The binder covers a patch of helices and connecting loops on a tetratricopeptide repeat group 5 domain-containing protein from an unclassified Opitutaceae bacterium. The patch mixes hydrophobic side chains, polar groups and exposed backbone.

Target sequence, possibly a single domain of the protein: MSDWKPILDAIIGSRHGGQIEALVPRLRDLDRRFPHIAEIQYQLAWTLDTLDRPAEALPYYEKALVLGLAEPNEHIGALIGLANCQRLDGAADRAVSTLQNARLQFPDNPELLPWLALALHAAGRPADAVRELVDVLLDTTEAPELMAQQRALRHHAGKL

Starting binder, a nanobody: QVQLVESGGGLVQAGGSLRLSCAASGYVSGILNMGWFRQAPGKEREGVAAMDLALELTLYADSVKGRFTISRDKGKNTVYLQMDSLKPEDTATYYCAALVILPGSRIKFHWGQGTQVTVSS

This is the structural model for those sequences.
Amino acid sequence: MSDWKPILDAIIGSRHGGQIEALVPRLRDLDRRFPHIAEIQYQLAWTLDTLDRPAEALPYYEKALVLGLAEPNEHIGALIGLANCQRLDGAADRAVSTLQNARLQFPDNPELLPWLALALHAAGRPADAVRELVDVLLDTTEAPELMAQQRALRHHAGKL
Amino acid sequence: QVQLVESGGGLVQAGGSLRLSCAASGYVSGILNMGWFRQAPGKEREGVAAMDLALELTLYADSVKGRFTISRDKGKNTVYLQMDSLKPEDTATYYCAALVILPGSRIKFHWGQGTQVTVSS
């Protein structure tokens, strides 16, 4: 079941040499020939998402995750993509739920947290969004000036 | 270490029903999804049903839609496959599978030992 992989790699590798939109029919044809391949679903979702078509991308992200993405960066990328599509589709509470569960699955991965903050803001929870952004900034910064403000910023963000 | 134990297979007449169970134990906190695959003699293993546990999303093979239902026990790390309106073509060894995140951010499929389902005409 690896006949699809070289074809997918060729499609993905060609996106720098042409319009990304032209990849959609190629990826859909590959999906028809090799149904239920998580990586194909993910690449189709990402391509549609990049083309600013999140409503079409959303079910492909869902299918990729249900099928199982064994590459961690793709799995995390699919969770982020799904949540952002949910937020853009007006389902901000679902986006928050998706990313809260994702942070439990990938607790050492801070890239989820700015997307969670965007979802929280869209869900009408801006105090929670600011607190998440302050926390992730302080958890990841190497700037001495920000590190010097850590206790004060955490204290005041916690009171929001 | 995740361990998956299937049960509930057996011999059934066409049109009958069976319910398969898959109990997960060990490192269950890393389980991302669970599902069922099947393999008939001389054929490749094929996906039957899957569930993303956090998203509560399900997916079914076209050949089983409307006849099979995947479900979970919220209080246990157990998934079920309810198989109704069984056909002789459903005869296969059924495997539980789980996608698991491991230490070091690796993700890997884990498989059960399989349980035999035989549907007689």
């Amino acid at each position: 079941m690896s006949d699809w992989k070289p074809i997918l790699d060729a499609i993905i590798g060609s996106r720098h040499g042409g319009q990304i939109e032209a990849l959609v029919p190629r990826l859909r044809d590959l999906d028809r020939r090799f149904p239920h391949i998580a990586e194909i679903q993910y690449q189709l979702a990402w391509t549609l998402d990049t083309l600013d078509r999140p409503a079409e991308a959303l079910p492909y992200y869902e299918k990729a995750l249900v099928l199982g993405l064994a590459e961690p960066n793709e799995h995390i990328g699919a969770l982020i993509g799904l949540a952002n599509c949910q937020r853009l589709d007006g389902a901000a509470d679902r986006a928050v739920s998706t990313l809260q569960n994702a942070r439990l699955q990938f607790p050492d991965n801070p890239e989820l947290l700015p997307w969670l903050a965007l979802a929280l803001h869209a869900a009408g929870r801006p105090a929670d969004a600011v607190r998440e952004l302050v926390d992730v900034l302080l958890d990841t910064t190497e700037a001495p000036e920000l590190m010097a403000q850590q206790r004060a910023l955490r204290h005041h963000a916690g009171k929001l | 270490q995740v361990q998956l134990v299937e049960s509930g297979g057996g011999l059934v007449q066409a049109g009958g029903s069976l319910r398969l169970s898959c109990a997960a134990s060990g490192y269950v906190s890393g389980i991302l999804n669970m599902g069922w695959f099947r393999q008939a003699p001389g054929k490749e293993r094929e996906g039957v049903a899957a569930m993303d546990l956090a998203l509560e999303l399900t997916l079914y093979a076209d050949s089983v839609k409307g006849r099979f239902t995947i479900s979970r026990d919220k209080g246990k790390n157990t998934v079920y496959l309810q198989m109704d309106s069984l056909k002789p073509e459903d005869t296969a060894t059924y495997y539980c599978a789980a996608l698991v995140i491991l230490p070091g951010s690796r993700i890997k499929f884990h498989w059960g030992q399989g349980t035999q389902v035989t549907v007689s005409s």

Residues are numbered sequentially along each chain, without an antibody numbering scheme. All structures and binding effects here come from computation, and none has been measured. Each variant is built on and compared with the incumbent, the best design so far.

## Variant 1: L57F + I107F

Binder L57, in CDR2, lies against target E62 and V66, while I107, in CDR3, nestles among target A70, P72, H75 and F106. With L57F + I107F, the binder is predicted to bind the target far less avidly. No reliable docking emerges, so the new contacts are unknown. Either aromatic ring could be too bulky for its site.

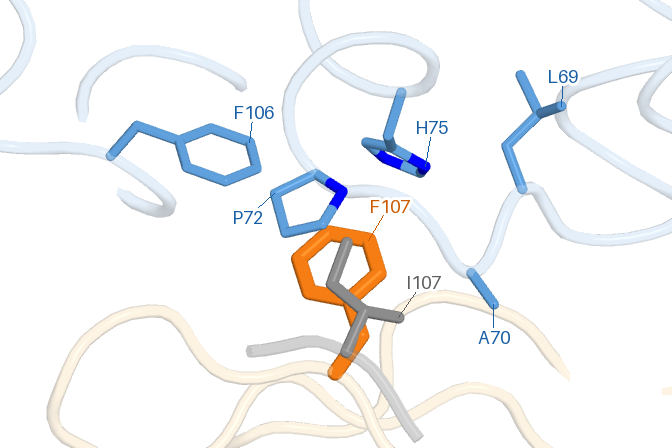
I107F beside target A70, P72, H75 and F106, with the old side chain gray, the new one orange and target residues blue. The close-ups each come from a single predicted structure, whose polar contacts are dashed; a bond that most other predictions lack is treated as absent in the text.

## Variant 2: L57F + T58Y

L57 again gives up its leucine contacts with target E62 and V66, and neighboring T58 only grazes V66. If L57F + T58Y were made, binding would be expected to be severely compromised. The binding geometry is again uncertain. Suspicion falls on the shared L57F, although it has not been tested alone.

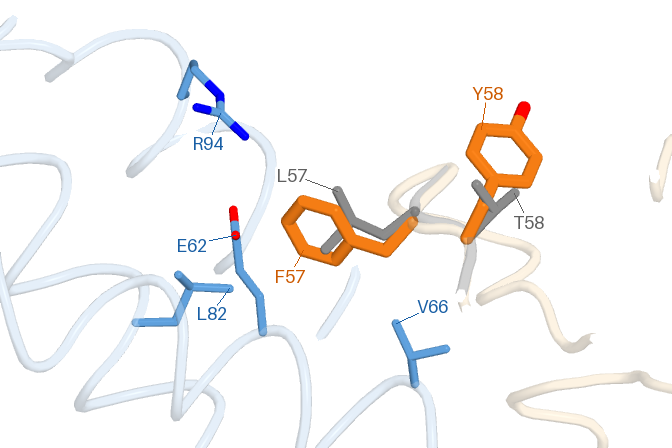
L57F + T58Y laid onto the earlier design's pose, near target E62, V66, L82 and R94.

## Variant 3: F109V

Binder F109, in CDR3, brushes target L67 and G68. Think of F109V as a neutral mutation for predicted binding. Valine makes no consistent target contact, suggesting that the ring's glancing touch contributes little. The incumbent stays.

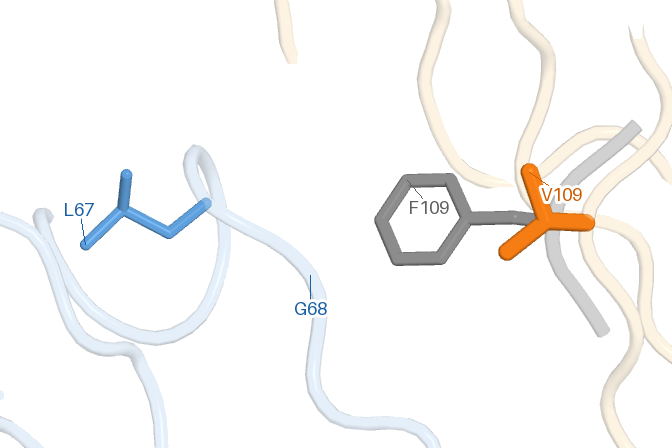
F109V near target L67 and G68.

## Variant 4: I107V

Binder I107 spans target A70, P72, H75 and F106. With I107V, the binder is predicted to bind less avidly. Valine keeps A70 and P72 but falls short of H75 and F106. Because it is only a methylene smaller, the likely lesson is that this site rewards enough reach to meet those rings.

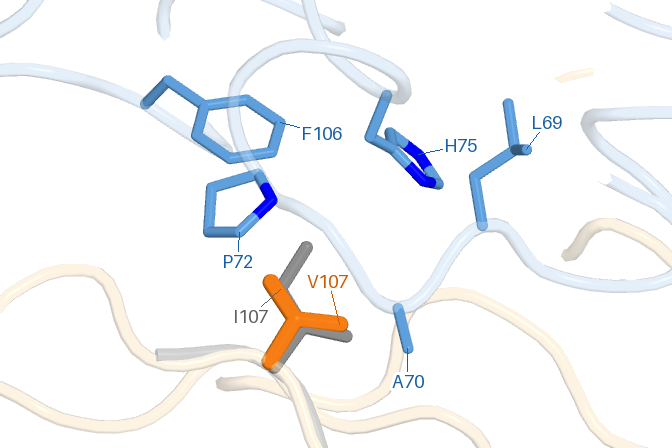
I107V beside target A70, P72, H75 and F106.

## Variant 5: L57I + L99T

Binder L57 meets target E62 and V66, and L99, in CDR3, covers target G68. If L57I + L99T were made, the prediction is that binding would be compromised. I57 keeps the same partners, but T99 hardly reaches G68. Binder F109 gains target A70, while I107 loses target F106. Poorer CDR3 packing could be responsible, as could isoleucine's different branching at 57.

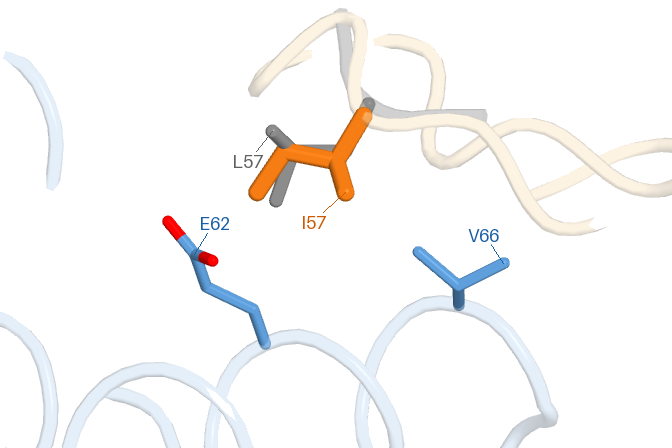
L57I beside target E62 and V66.

## Variant 6: D52N

Binder D52, in CDR2, rests against target V66. Think of D52N as a predicted upgrade to binding. Asparagine keeps that contact and adds a hydrogen bond to the backbone of target L65. Its amide can donate to a carbonyl, which a charged aspartate cannot, and it probably costs less to bury beside valine. D52N is carried forward.

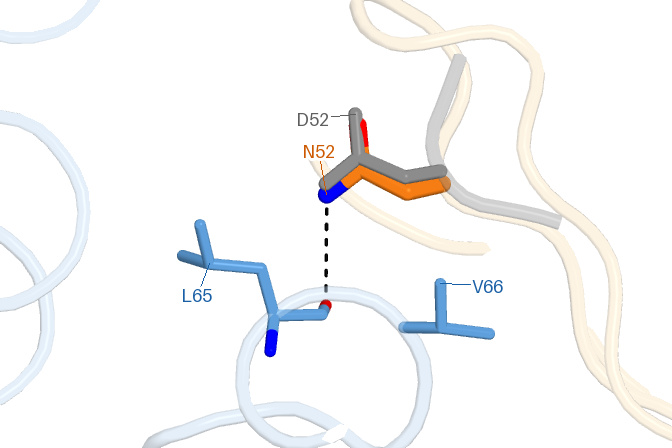
D52N beside target L65 and V66.

## Variant 7: A50S + S105P

In the new incumbent, binder A50 lightly touches target V66, and binder S105 hydrogen-bonds to target N109. With A50S + S105P, the binder is expected to bind less avidly. S50 gains packing and a backbone hydrogen bond with V66, while P105 trades the N109 bond for contact with target P72. Binder N52 also loses its bond to target L65, and I107 loses target F106. These losses plausibly outweigh the gains, though neither mutation can be singled out.

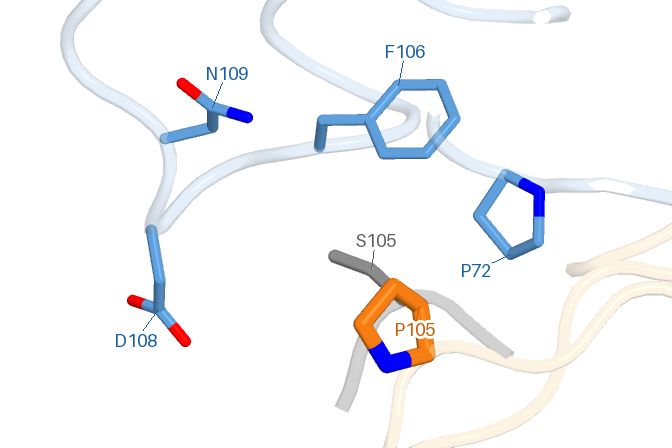
S105P near target P72, F106, D108 and N109.

## Variant 8: L57E

Binder L57 sits against target E62 and V66. If L57E were made, binding would be expected to suffer badly. The binder docks differently, with E57 now against target A70. In the original arrangement, glutamate would put a negative charge beside E62 and take hydrophobic cover from V66, a likely reason for the move.

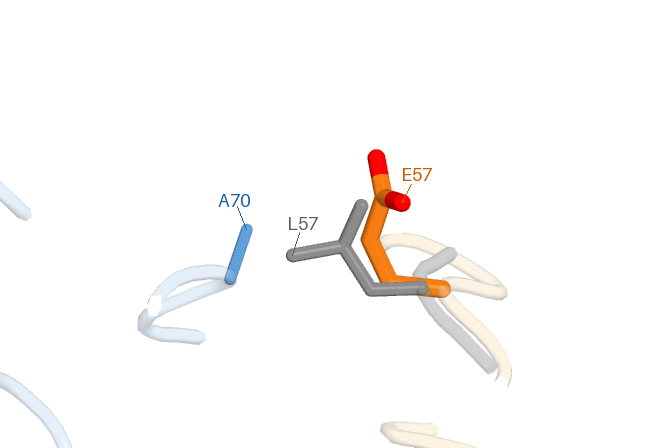
L57E near target A70, with the old binder laid onto the new pose.

## Variant 9: L32V + L99N

Binder L32, in CDR1, contacts target H75 and Q105, while L99 covers target G68. Think of L32V + L99N as a downgrade to predicted binding. V32 retains only Q105, and N99 skims G68 and L69. Binder I101 gains target Q105 and binder S105 gains target F106, but I107 loses F106. As in variant 5, a smaller, polar residue at 99 accompanies that loss, hinting that leucine helps seat CDR3.

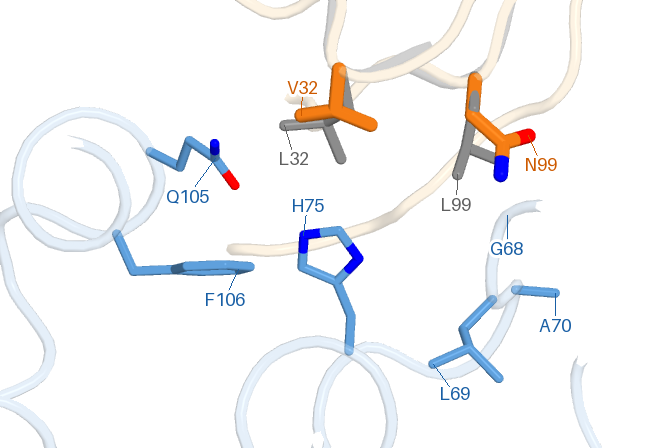
L32V + L99N near target G68, L69, H75, Q105 and F106.

## Variant 10: L59T

Binder L59 leans on target K63, V66 and L67. With L59T, the binder is predicted to bind about as well as before. Threonine has no lasting target contact, and the binder adopts a different pose, so this is weak evidence that leucine is dispensable in the original one. The incumbent stays.

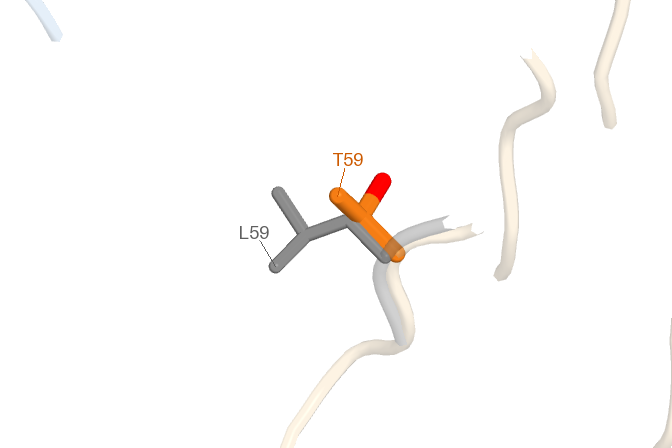
L59T, with the old binder laid onto the new pose and no target residue close enough to be drawn.

## Variant 11: S105N + F109W

Binder S105 hydrogen-bonds to target N109, and binder F109 just reaches target L67. If S105N + F109W were made, binding would be expected to improve. N105 preserves the hydrogen bond, and W109 grazes L67 and G68. The contacts change too little to explain the gain or assign it to either mutation. Both join D52N in the incumbent.

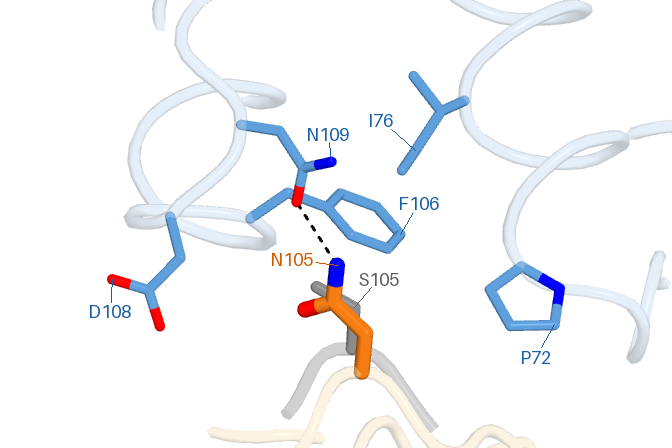
S105N near target P72, I76, F106, D108 and N109.

## Variant 12: I101G

Binder I101, in CDR3, lies against target F106. Think of I101G as neutral for predicted binding. Glycine makes no persistent contact, and binder N105 loses its bond to target N109. Neither interaction appears essential here, although the contacts do not reveal whether something compensates. The incumbent keeps I101.

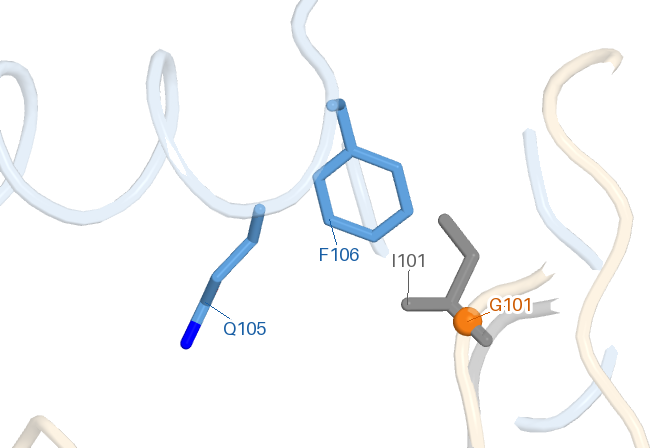
I101G near target Q105 and F106.

## Variant 13: L32S + K108E

Binder L32 contacts target H75 and Q105, whereas binder K108 has no regular partner on the target. With L32S + K108E, the binder is expected to bind more avidly. S32 only brushes H75 and Q105, E108 stays out of contact, and binder I101 gains target Q105. Serine may leave room for CDR3 to settle, or the charge reversal may act indirectly; the pair cannot be separated. Both mutations are carried forward.

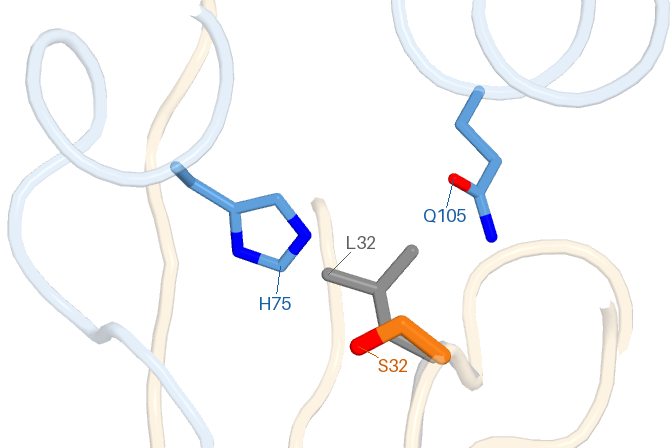
L32S near target H75 and Q105.

## Variant 14: I31S + T58M

Binder I31 has a marginal contact with target Q105, as T58 does with target V66. If I31S + T58M were made, the prediction is that binding would be compromised. Both contacts remain marginal, and binder W109 settles against target G68. Nothing here explains the decline, which might arise from the shape of the binder's own loops.

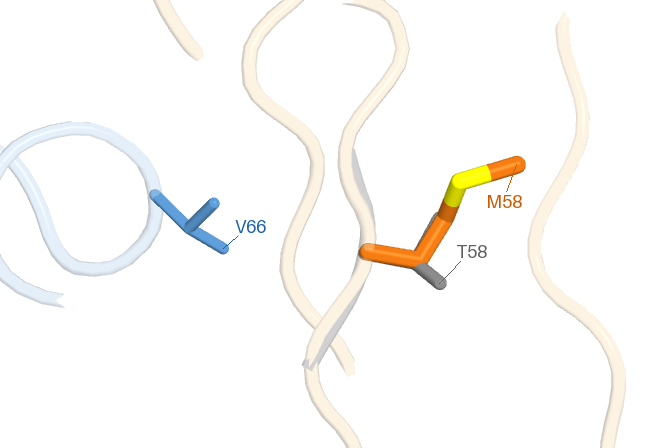
T58M near target V66.

## Variant 15: N52L + I107L

Binder N52 lies against target L65 and V66 and hydrogen-bonds to the L65 backbone, while I107 meets target A70, P72, H75 and F106. Think of N52L + I107L as a predicted downgrade to binding. Both leucines keep the packing partners, but L52 cannot make the side-chain hydrogen bond. Binder L55 also loses target L65 and L82, and binder N105 its bond to target N109. Loosening around CDR2 is a plausible cause, though I107L may contribute.

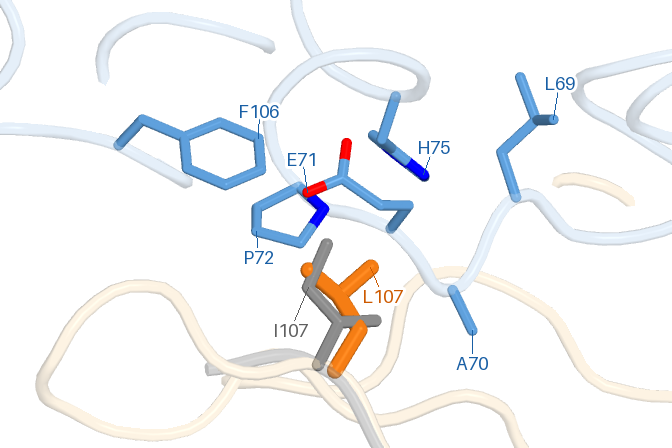
I107L beside target A70, P72, H75 and F106.

## Variant 16: N52L + I107R

The same binder residues change: N52, bonded to the target L65 backbone, and I107, seated among target A70, P72, H75 and F106. With N52L + I107R, the binder is predicted to bind less avidly.

The pose shifts. R107 rests on H75, hydrogen-bonds to target H75 and Q105, and pairs backbone to backbone with A70. Binder N105 gains target F106 and a bond to the Q105 backbone, and W109 bonds to the target L67 backbone. Meanwhile L52 scarcely meets L65 and V66, and binder A50, A54 and L55 lose target V66, N101 and L65, respectively. New polar contacts around CDR3 apparently cannot repay a weakened CDR2 fit.

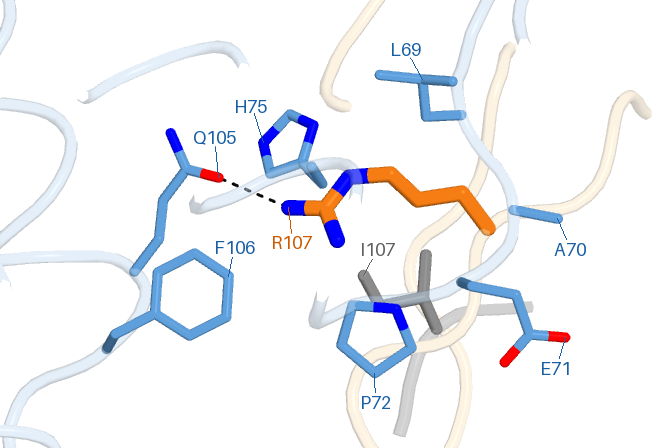
I107R near target A70, P72, H75, Q105 and F106.

## Variant 17: N33M + L57H

Binder N33, in CDR1, hydrogen-bonds to the backbone of target L65 and V66, and L57 lies against target E62 and V66. If N33M + L57H were made, binding would be expected to be greatly compromised. M33 merely skims target L65 through G68, while H57 keeps leucine's partners. Binder L99 gains target L69 and W109 gains G68, but L55 loses target T98. Losing the amide's backbone bonds is a likely cause, though histidine may also fit poorly at 57.

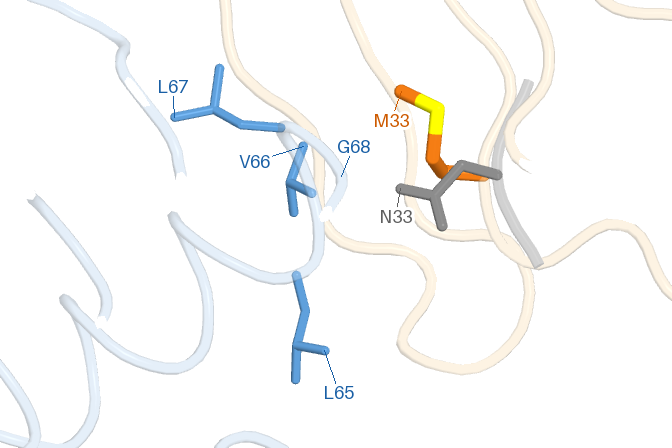
N33M beside target L65, V66, L67 and G68.

## Variant 18: N33F + A50K

Binder N33 bonds to the target L65 and V66 backbone, and A50 sits against V66. Think of N33F + A50K as a major downgrade to predicted binding. F33 contacts V66 without those bonds, and K50 reaches to target L67. The result again suggests that hydrophobic bulk cannot replace the amide at 33, although a long, charged lysine in alanine's place could be costly too.

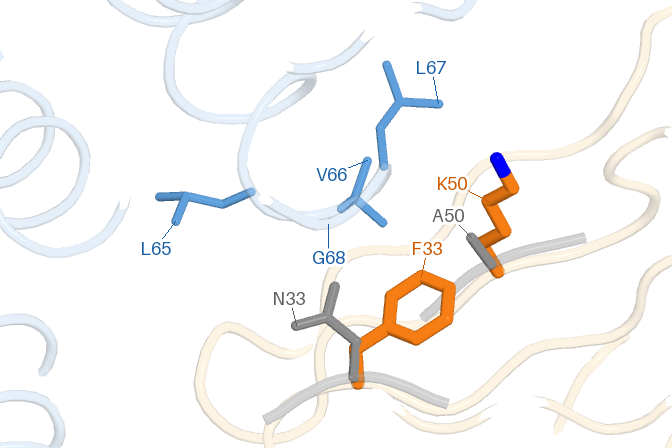
N33F + A50K beside target L65, V66, L67 and G68.

## What the target wants

The best design is variant 13, which carries L32S + D52N + S105N + K108E + F109W. It is predicted to bind far better than the starting nanobody, with a confidently modelled interface.

Final sequence: QVQLVESGGGLVQAGGSLRLSCAASGYVSGISNMGWFRQAPGKEREGVAAMNLALELTLYADSVKGRFTISRDKGKNTVYLQMDSLKPEDTATYYCAALVILPGNRIEWHWGQGTQVTVSS

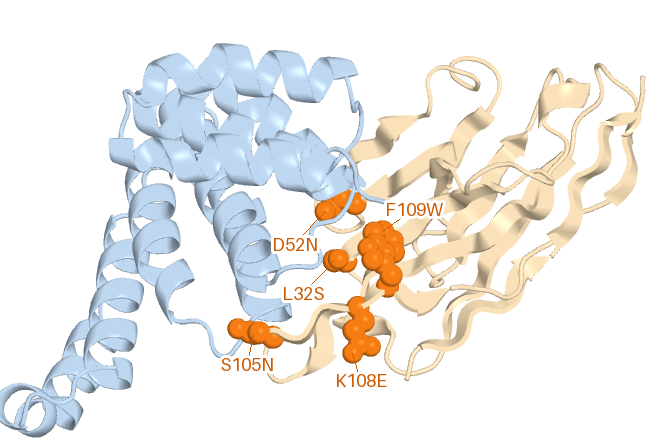
The whole final complex, with the target pale blue, the binder pale orange and side chains that differ from the start as orange spheres.

The predictions favor asparagines at binder 33 and 52, bonding to the exposed backbone where the target helix ends at L65 and V66. The evidence is cleanest at 52, where D52N helps on its own. Around them sits a largely nonpolar surface: small A50 against target V66, A54 against target N101, L55 against target L65, L82 and T98, and L57 against target E62 and V66. Every variant replacing L57 fares worse, though only glutamate is tested alone.

In CDR3, the predictions favor isoleucine at 107, long enough to span target A70, P72, H75 and F106, and probably leucine at 99, over target G68 and A70. Binder 59, 101 and 109 seem more forgiving, with the caveat of a changed pose for 59. Binder S32 with E108, and N105 with W109, are supported only as pairs.

The changes to avoid, by these predictions, are a negative charge at binder 57 and a valine at 107. With less certainty, they also include rings at 57, small polar residues at 99, and hydrophobic replacements for the asparagines at 33 and 52.